User: I have a 66-residue minibinder designed against a ribosomal protein bS18-alanine N-acetyltransferase from Microbacteriaceae. How does it sit?

Target: MLLETSIFVSDAWSPQLMAAELTNSTGYYLVVTSSAGEIVAYAGMLAPIGSPDSDIQTIAVAPGARRHGIARDLMQRMMAEAIDRGARETFLEVRVDNPGAQALYESLGFEGIAVRPRYYMPDGVDALVMRVRHRAPDTPAGGLS

Starting design: MEDYKIYSLKDLGEEKAEIANKLRKFFKELFEEYKEEYKDSEGAEEEVFKQLEVQFKAILKLLKEN

Predicted starting complex, target first:
Amino acid sequence: MLLETSIFVSDAWSPQLMAAELTNSTGYYLVVTSSAGEIVAYAGMLAPIGSPDSDIQTIAVAPGARRHGIARDLMQRMMAEAIDRGARETFLEVRVDNPGAQALYESLGFEGIAVRPRYYMPDGVDALVMRVRHRAPDTPAGGLS
Amino acid sequence: MEDYKIYSLKDLGEEKAEIANKLRKFFKELFEEYKEEYKDSEGAEEEVFKQLEVQFKAILKLLKEN
């Protein structure tokens, strides 16, 4: 059996149960379509409502759609949703050999805080753990921001 | 490409089946790209699936059913 078919075949669970799980308070998933209707990117994070932490799980942009600001837009939307859910910090992991992604995250206020050795397999590349701290949400009563 | 649309999957209504089919195509292409890059590495296919699995496994299952 080819491994690529396992993503499409392991879906025995009811749509209603899975929809409830996906709309339960933890996840936030985004899909990007071009004007032609093709999927060109996706992203997801875990941001439990009321948790001070959120964790970006994935962000992927098709090669032909890169350098058009899509990754930045996805990051900003996930960070805004995390803030709306009460997060004070957002975390992610990124390959240490991916300076382009690191530069994007740094431009959004992320800083490296730790290294996880040999996190990515099979090539054994380390992960840089990055974090951004969010300001408290603005309030109409004159909060600082 | 200046014109693109971003959808939250929790807010999708009748578009679920159409988006599911397009996501299957997108993931299949991404998987084949990773598989080709790592075809000679022991365990490479398992690692590619691991990198994809957690973030979108529930999304693919939900969208595939409809």

Expert: The binder's strand pairs with the target's Y29–T33 strand, laying I6 across target L30, V32, D73, L74 and R77. Its first helix sets F26 against target I39–Y42 and A62, while its second reaches target L22 and P122. All structures and binding effects here are computed predictions, not measurements. This design is our initial reference.

User: Does M1E/F26M/L30A push affinity up or down?

Expert: Down, in the prediction, and no reliable pose emerges. In the reference, M1 touches target S34, binder L30 has no steady partner, and F26 covers a largely hydrophobic patch. Flexible methionine may replace that ring poorly, though the mutations cannot be separated.

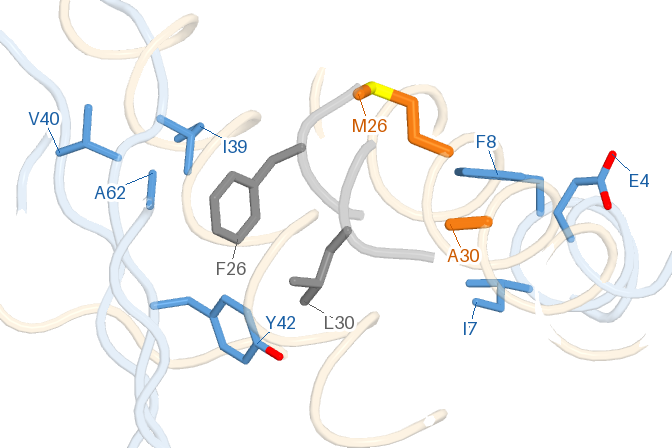
F26M and L30A on the earlier pose near target I39, Y42 and A62, with old side chains gray, new ones orange and target residues blue. Only one of the repeated predictions is pictured each time, with dashes for its possible hydrogen bonds; some don't hold up in repeat predictions, and the text doesn't count them.

User: Comment on whether I6K/K61R favours or disfavours binding.

Expert: It is predicted to disfavour binding, and the candidate's placement is uncertain. K61 has no steady contact to lose, so I6K is the likelier cause: it brings a charge onto target L30, V32 and L74, beside the positive R77.

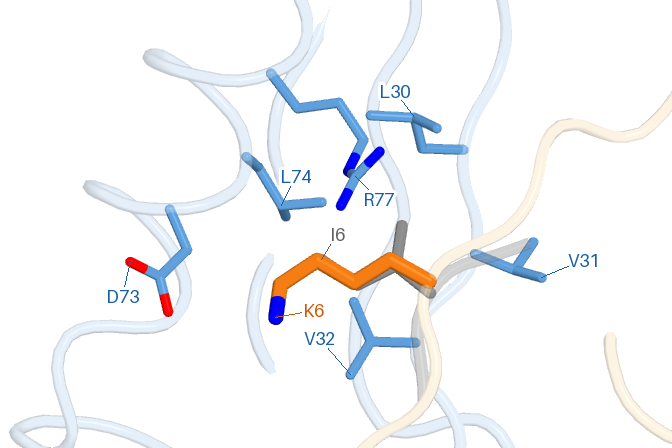
I6K beside target L30, V32, L74 and R77.

User: True or false: D3F/S41N/Q55D/K61F would cost some binding.

Expert: False; the predicted gain is large, making this the reference. Positions 55 and 61, on the second helix, both acquire partners: D55 hydrogen-bonds to the hydroxyl-bearing target Y42 and T58, and F61 rests on target A19 and L22. F3 keeps the backbone bond to target S35, while N41 leaves target P122. The new contacts plausibly help, but the pose also moves.

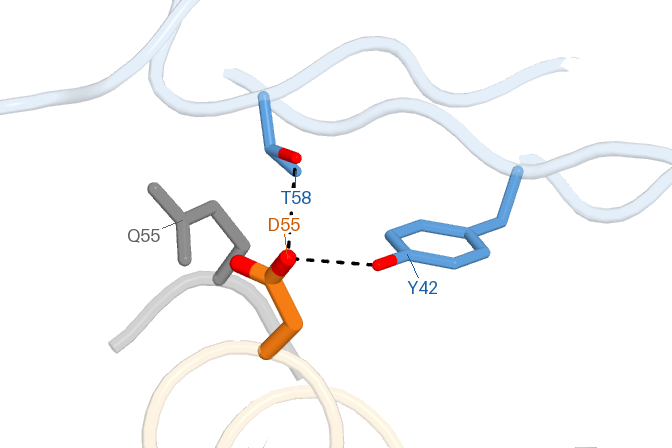
Q55D with target Y42 and T58, the old binder overlaid on the new pose.

User: Is I6T/L30A/F61H/L62M better, worse or the same as the reference?

Expert: Much worse, as modelled. Small, polar T6 loses target D73 and L74, and A30 loses target L3. H61 trades target A19 and L22 for a hydrogen bond to T23, while M62 lets go of target L22 and N24. Thinner hydrophobic packing in several places may be responsible.

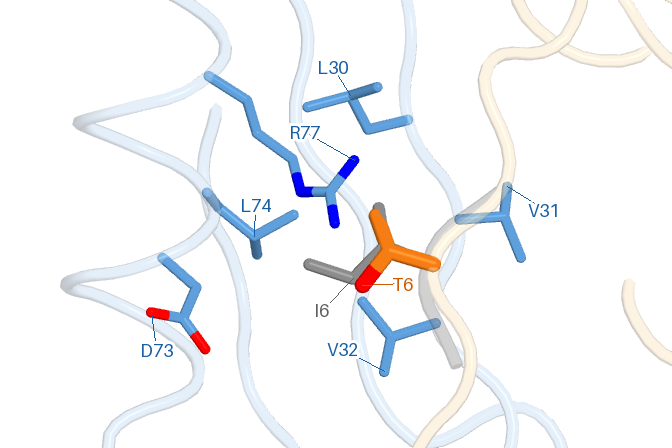
I6T near target V32, D73 and L74.

User: I'd welcome your opinion on whether M1E/Y7F/S8K/L52A raises or lowers affinity.

Expert: Predicted affinity drops sharply. On the strand, F7 keeps its backbone bond to target V31 but leaves T33, and K8 gains packing on target Y28. A52 loses a faint touch on target Y42, and position 1 stays free. The pose shifts, but these modest changes don't explain so large a drop.

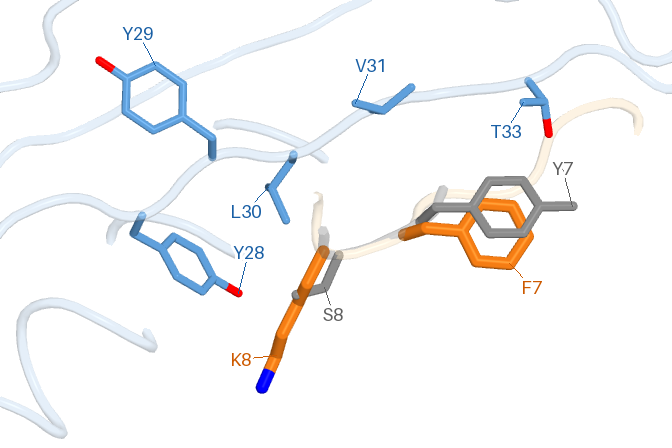
Y7F and S8K along target Y28 to T33.

User: Does A44K/E47Y/A58T favour or disfavour binding?

Expert: It favours predicted binding and becomes the reference. As the pose adjusts, Y47 trades target M121 for R95 and Y120, plausible partners for an aromatic ring. K44, replacing an alanine that grazed target P122, forms a salt bridge with target D97, though it also lies against the like-charged R95. T58 keeps target Y29.

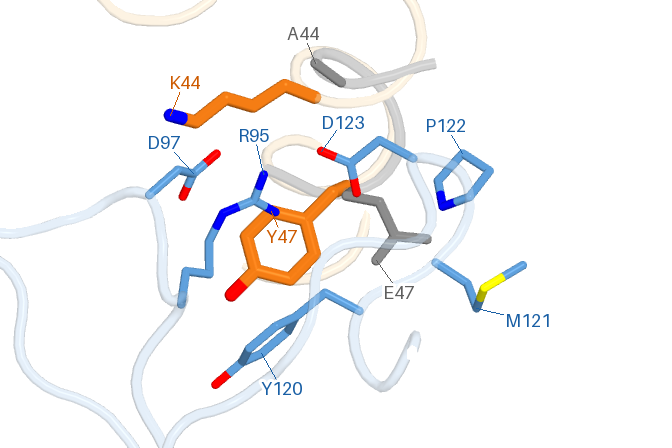
E47Y and A44K near target R95, D97 and Y120, the old binder overlaid on the new pose.

User: True or false: E2W/L52M/L62I would weaken binding.

Expert: True, and the computed loss is large. Where E2 only brushes target H68, W2 spreads over V40, A65, H68 and I70. However, M52 slips off target Y42, and I62 exchanges target T23 and N24 for L22. Binder N66 also loses its hydrogen bond to N24, so disruption there may outweigh the tryptophan's added packing.

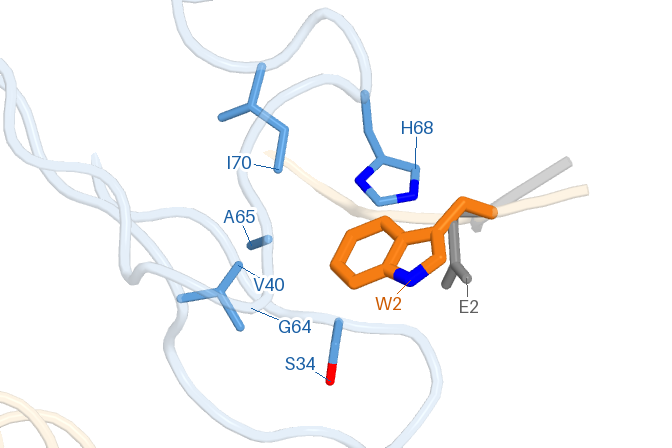
E2W against target V40, A65, H68 and I70.

User: How does K22E/E46L/Y47R compare with the reference?

Expert: It is predicted to be far worse. R47 abandons target R95 and Y120, perhaps repelled by the former, and L46 leaves target P122. On the first helix, E22 loses the hydrogen bond to target G37's backbone and puts an acid beside target E38, whose salt bridge with binder K25 disappears.

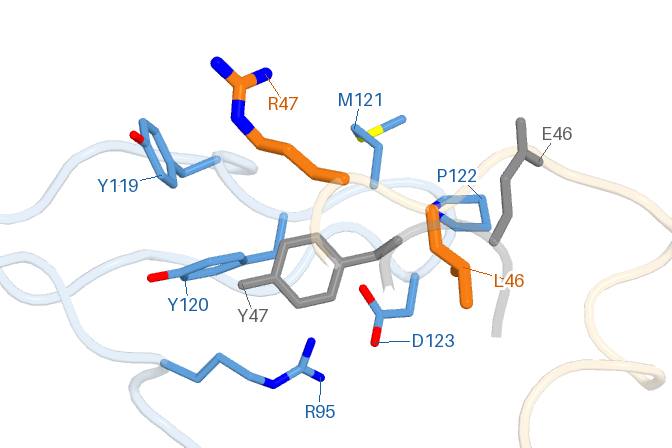
Y47R and E46L near target R95, Y120 and P122.

User: Which way does I6V/Y47L/F61Y/E65Q move affinity?

Expert: Down, by the prediction. V6 is still hydrophobic but, like threonine, seems too short to reach target D73 and L74. L47 keeps target Y120 but loses R95. Y61 keeps target A20 but leaves N24, which Q65 now packs against. Lost reach at 6 and 47 is a reasonable explanation.

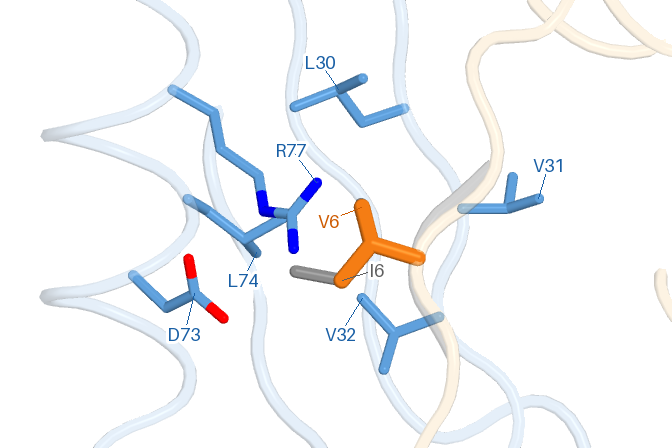
I6V near target V32, D73 and L74.

User: Comment on the effect of L9K/F27Y/Y34S on binding.

Expert: It strongly disfavours predicted binding, leaving no dependable pose. In the reference, L9 lies on target Y29 and V31, F27 meets target Y42, and Y34 hydrogen-bonds to target R66. Charge at 9 probably suits that nonpolar surface poorly, and serine may fall short of R66.

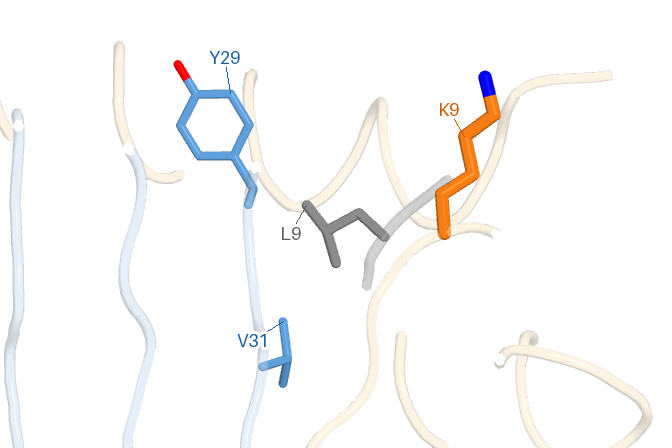
L9K beside target Y29 and V31.

User: True or false: Y47L/E53R would cost the binder some binding.

Expert: True; a large loss is predicted. L47 again holds target Y120 but misses R95, suggesting that the ring matters. Position 53 has no steady target contact before or after, although reversing its charge could act indirectly, and binder L62 loses target N24.

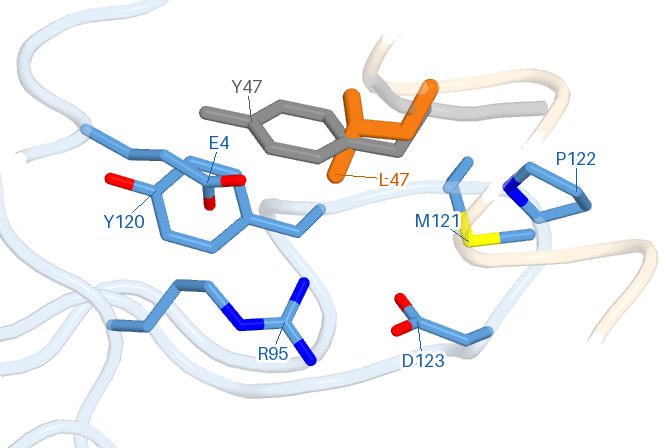
Y47L near target R95 and Y120.

User: Is E2M/Y7R better, worse or the same?

Expert: Better, as computed, so it is the new reference. M2 turns a glancing touch into packing on target A65 and H68, which may suit its flexible, nonpolar chain. R7 gives up packing on target V31 and T33 yet keeps the backbone bond to V31, so the tyrosine appears dispensable. Binder L23 also regains V31.

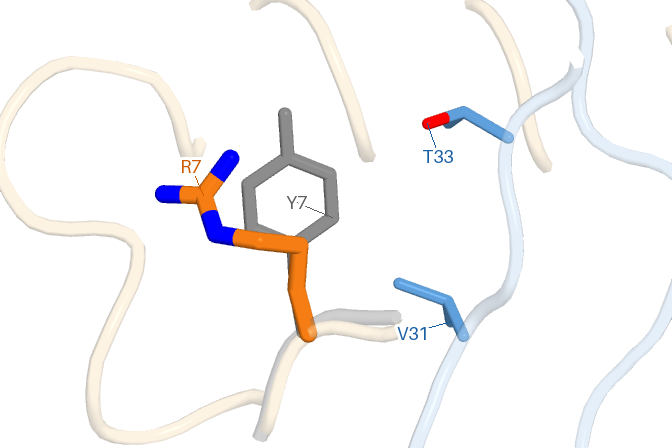
Y7R beside target V31 and T33.

User: Would E37D/L62R/E65M push affinity up or down?

Expert: Far down, in the model. R62 keeps target Y29 but loses T23 and N24, and M65 also leaves N24. D37 loses a faint contact with target R66, and in the shifted pose binder Y34 no longer hydrogen-bonds to it. Loosening the second helix's end may contribute, as with other replacements of L62.

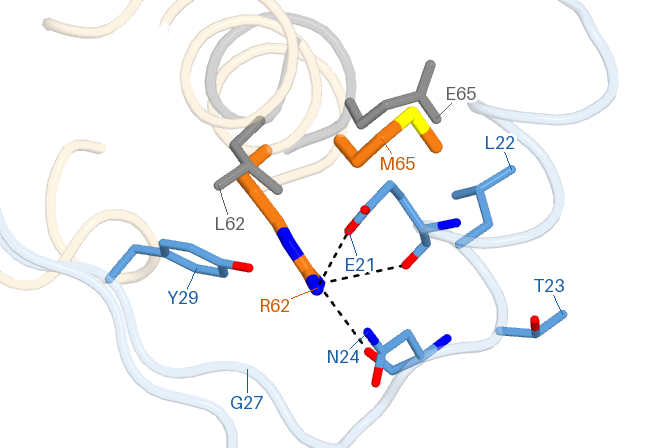
L62R and E65M near target T23, N24 and Y29.

User: Does Y4F/F26Y/K57N favour binding or disfavour it?

Expert: It heavily disfavours binding in the prediction. Without a hydroxyl, F4 cannot hydrogen-bond to target D73, and it leaves V32 and I70 too. Neighbouring M2 and F3 also detach, suggesting that Y4 anchors this end. Y26 loses target A62, while position 57 stays off the interface.

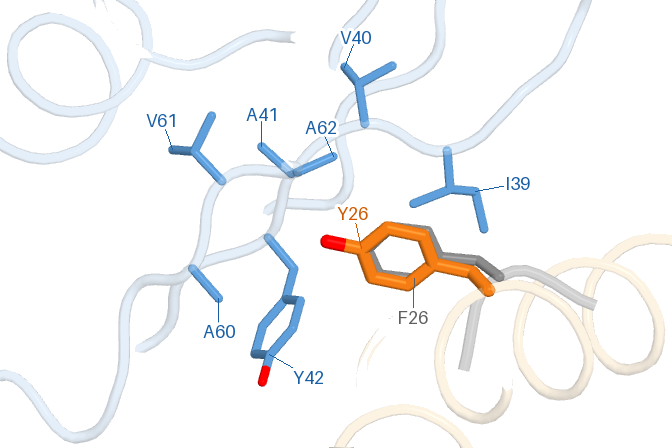
F26Y among target I39, V40, Y42 and A62.

User: True or false: Y4L/F31K/D55P/E65N would reduce binding.

Expert: True, with a steep predicted fall. L4 packs on target V32 and I70 but cannot bond to D73. P55 loses the hydrogen bonds to target Y42 and T58 and may distort its helix. N65 leaves target N24. Position 31 has no steady target contact, though lysine there could unsettle the binder's fold.

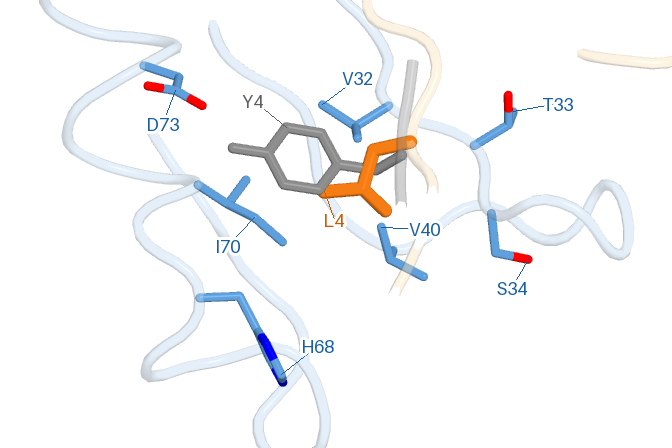
Y4L near target V32, I70 and D73.

User: Can you tell me how L9V/L23I/G43K/E46L compares with the reference?

Expert: It comes out much worse in the prediction. V9 keeps its backbone bond and packing with target Y29, but both it and I23 lose target V31. K43 picks up target P122 as L46 drops it, and binder Y34 loses target P63 and R66. Uncovering V31 from both sides may contribute.

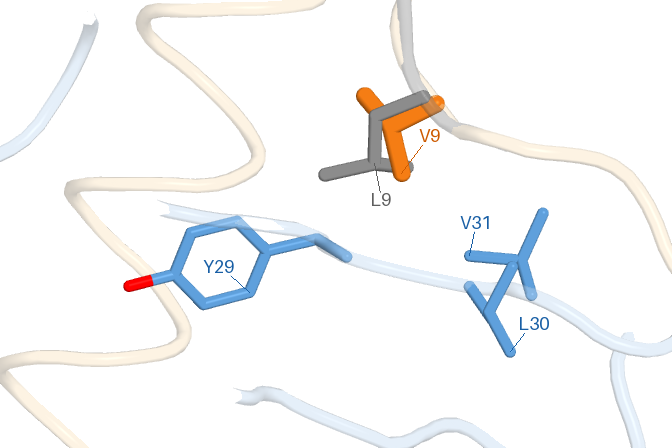
L9V beside target Y29 and V31.

User: Does K5T/L23V/K44H raise or lower affinity?

Expert: Neither, it seems, in the prediction, so the reference stays. T5 preserves the backbone bond to target T33. H44 still packs on target R95, without the like-charge pairing. V23 loses target V31 and only grazes I39, so that packing is either secondary or offset here.

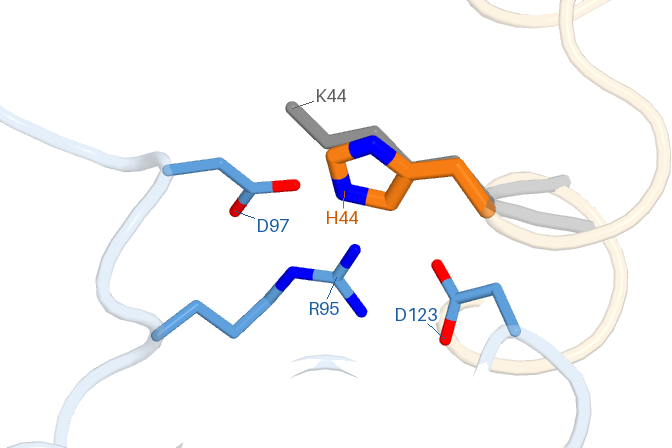
K44H near target R95 and D97.

User: Comment on whether F3Y/L9E helps or hinders binding.

Expert: It is predicted to hinder binding greatly, and no trustworthy pose remains. F3 contacts target S35 through its backbone, which tyrosine could also do. L9E is the stronger suspect because, like L9K, it places a charge where leucine covers target Y29 and V31.

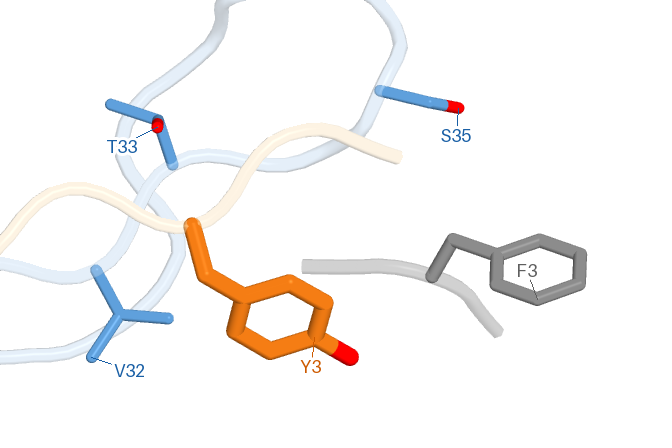
F3Y on the earlier pose, near target T33 and S35.

User: Which design is best overall, and what does this target want?

Expert: The best is the reference reached with E2M/Y7R. It carries E2M/D3F/Y7R/S41N/A44K/E47Y/Q55D/A58T/K61F, has a confidently modelled interface, and is predicted to bind far better than the start.

Final design: MMFYKIRSLKDLGEEKAEIANKLRKFFKELFEEYKEEYKDNEGKEEYVFKQLEVDFKTILFLLKEN

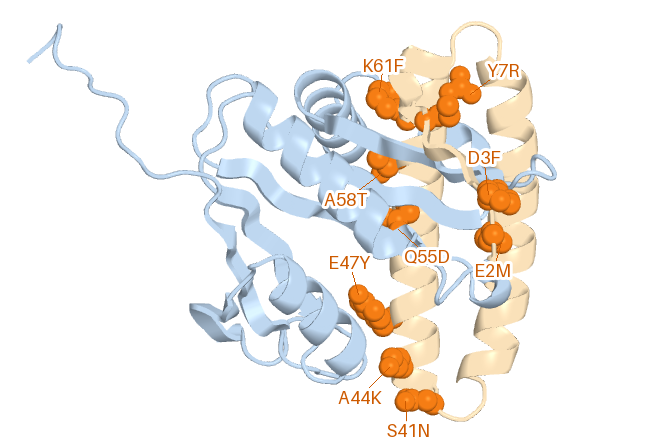
The whole final complex, target pale blue and binder pale orange, with side chains that differ from the start as orange spheres.

The predictions favour a paired binder strand with Y4 bonding to target D73, I6 reaching target L74, and L9 covering target Y29 and V31. Positions 5 and 7, which bond through the backbone, appear more tolerant, and methionine suits position 2. On the first helix, they favour F26 on the hydrophobic patch, lysines near target G37 and E38, and Y34 reaching target R66. On the second, they favour Y47 against target R95 and Y120, D55 bonding to target Y42 and T58, and F61 and L62 along target A20–N24.

They argue against charge at 6 or 9, shorter side chains at 6, and losing the tyrosine at 4 or 47. Because every candidate combines mutations, each preference remains an inference.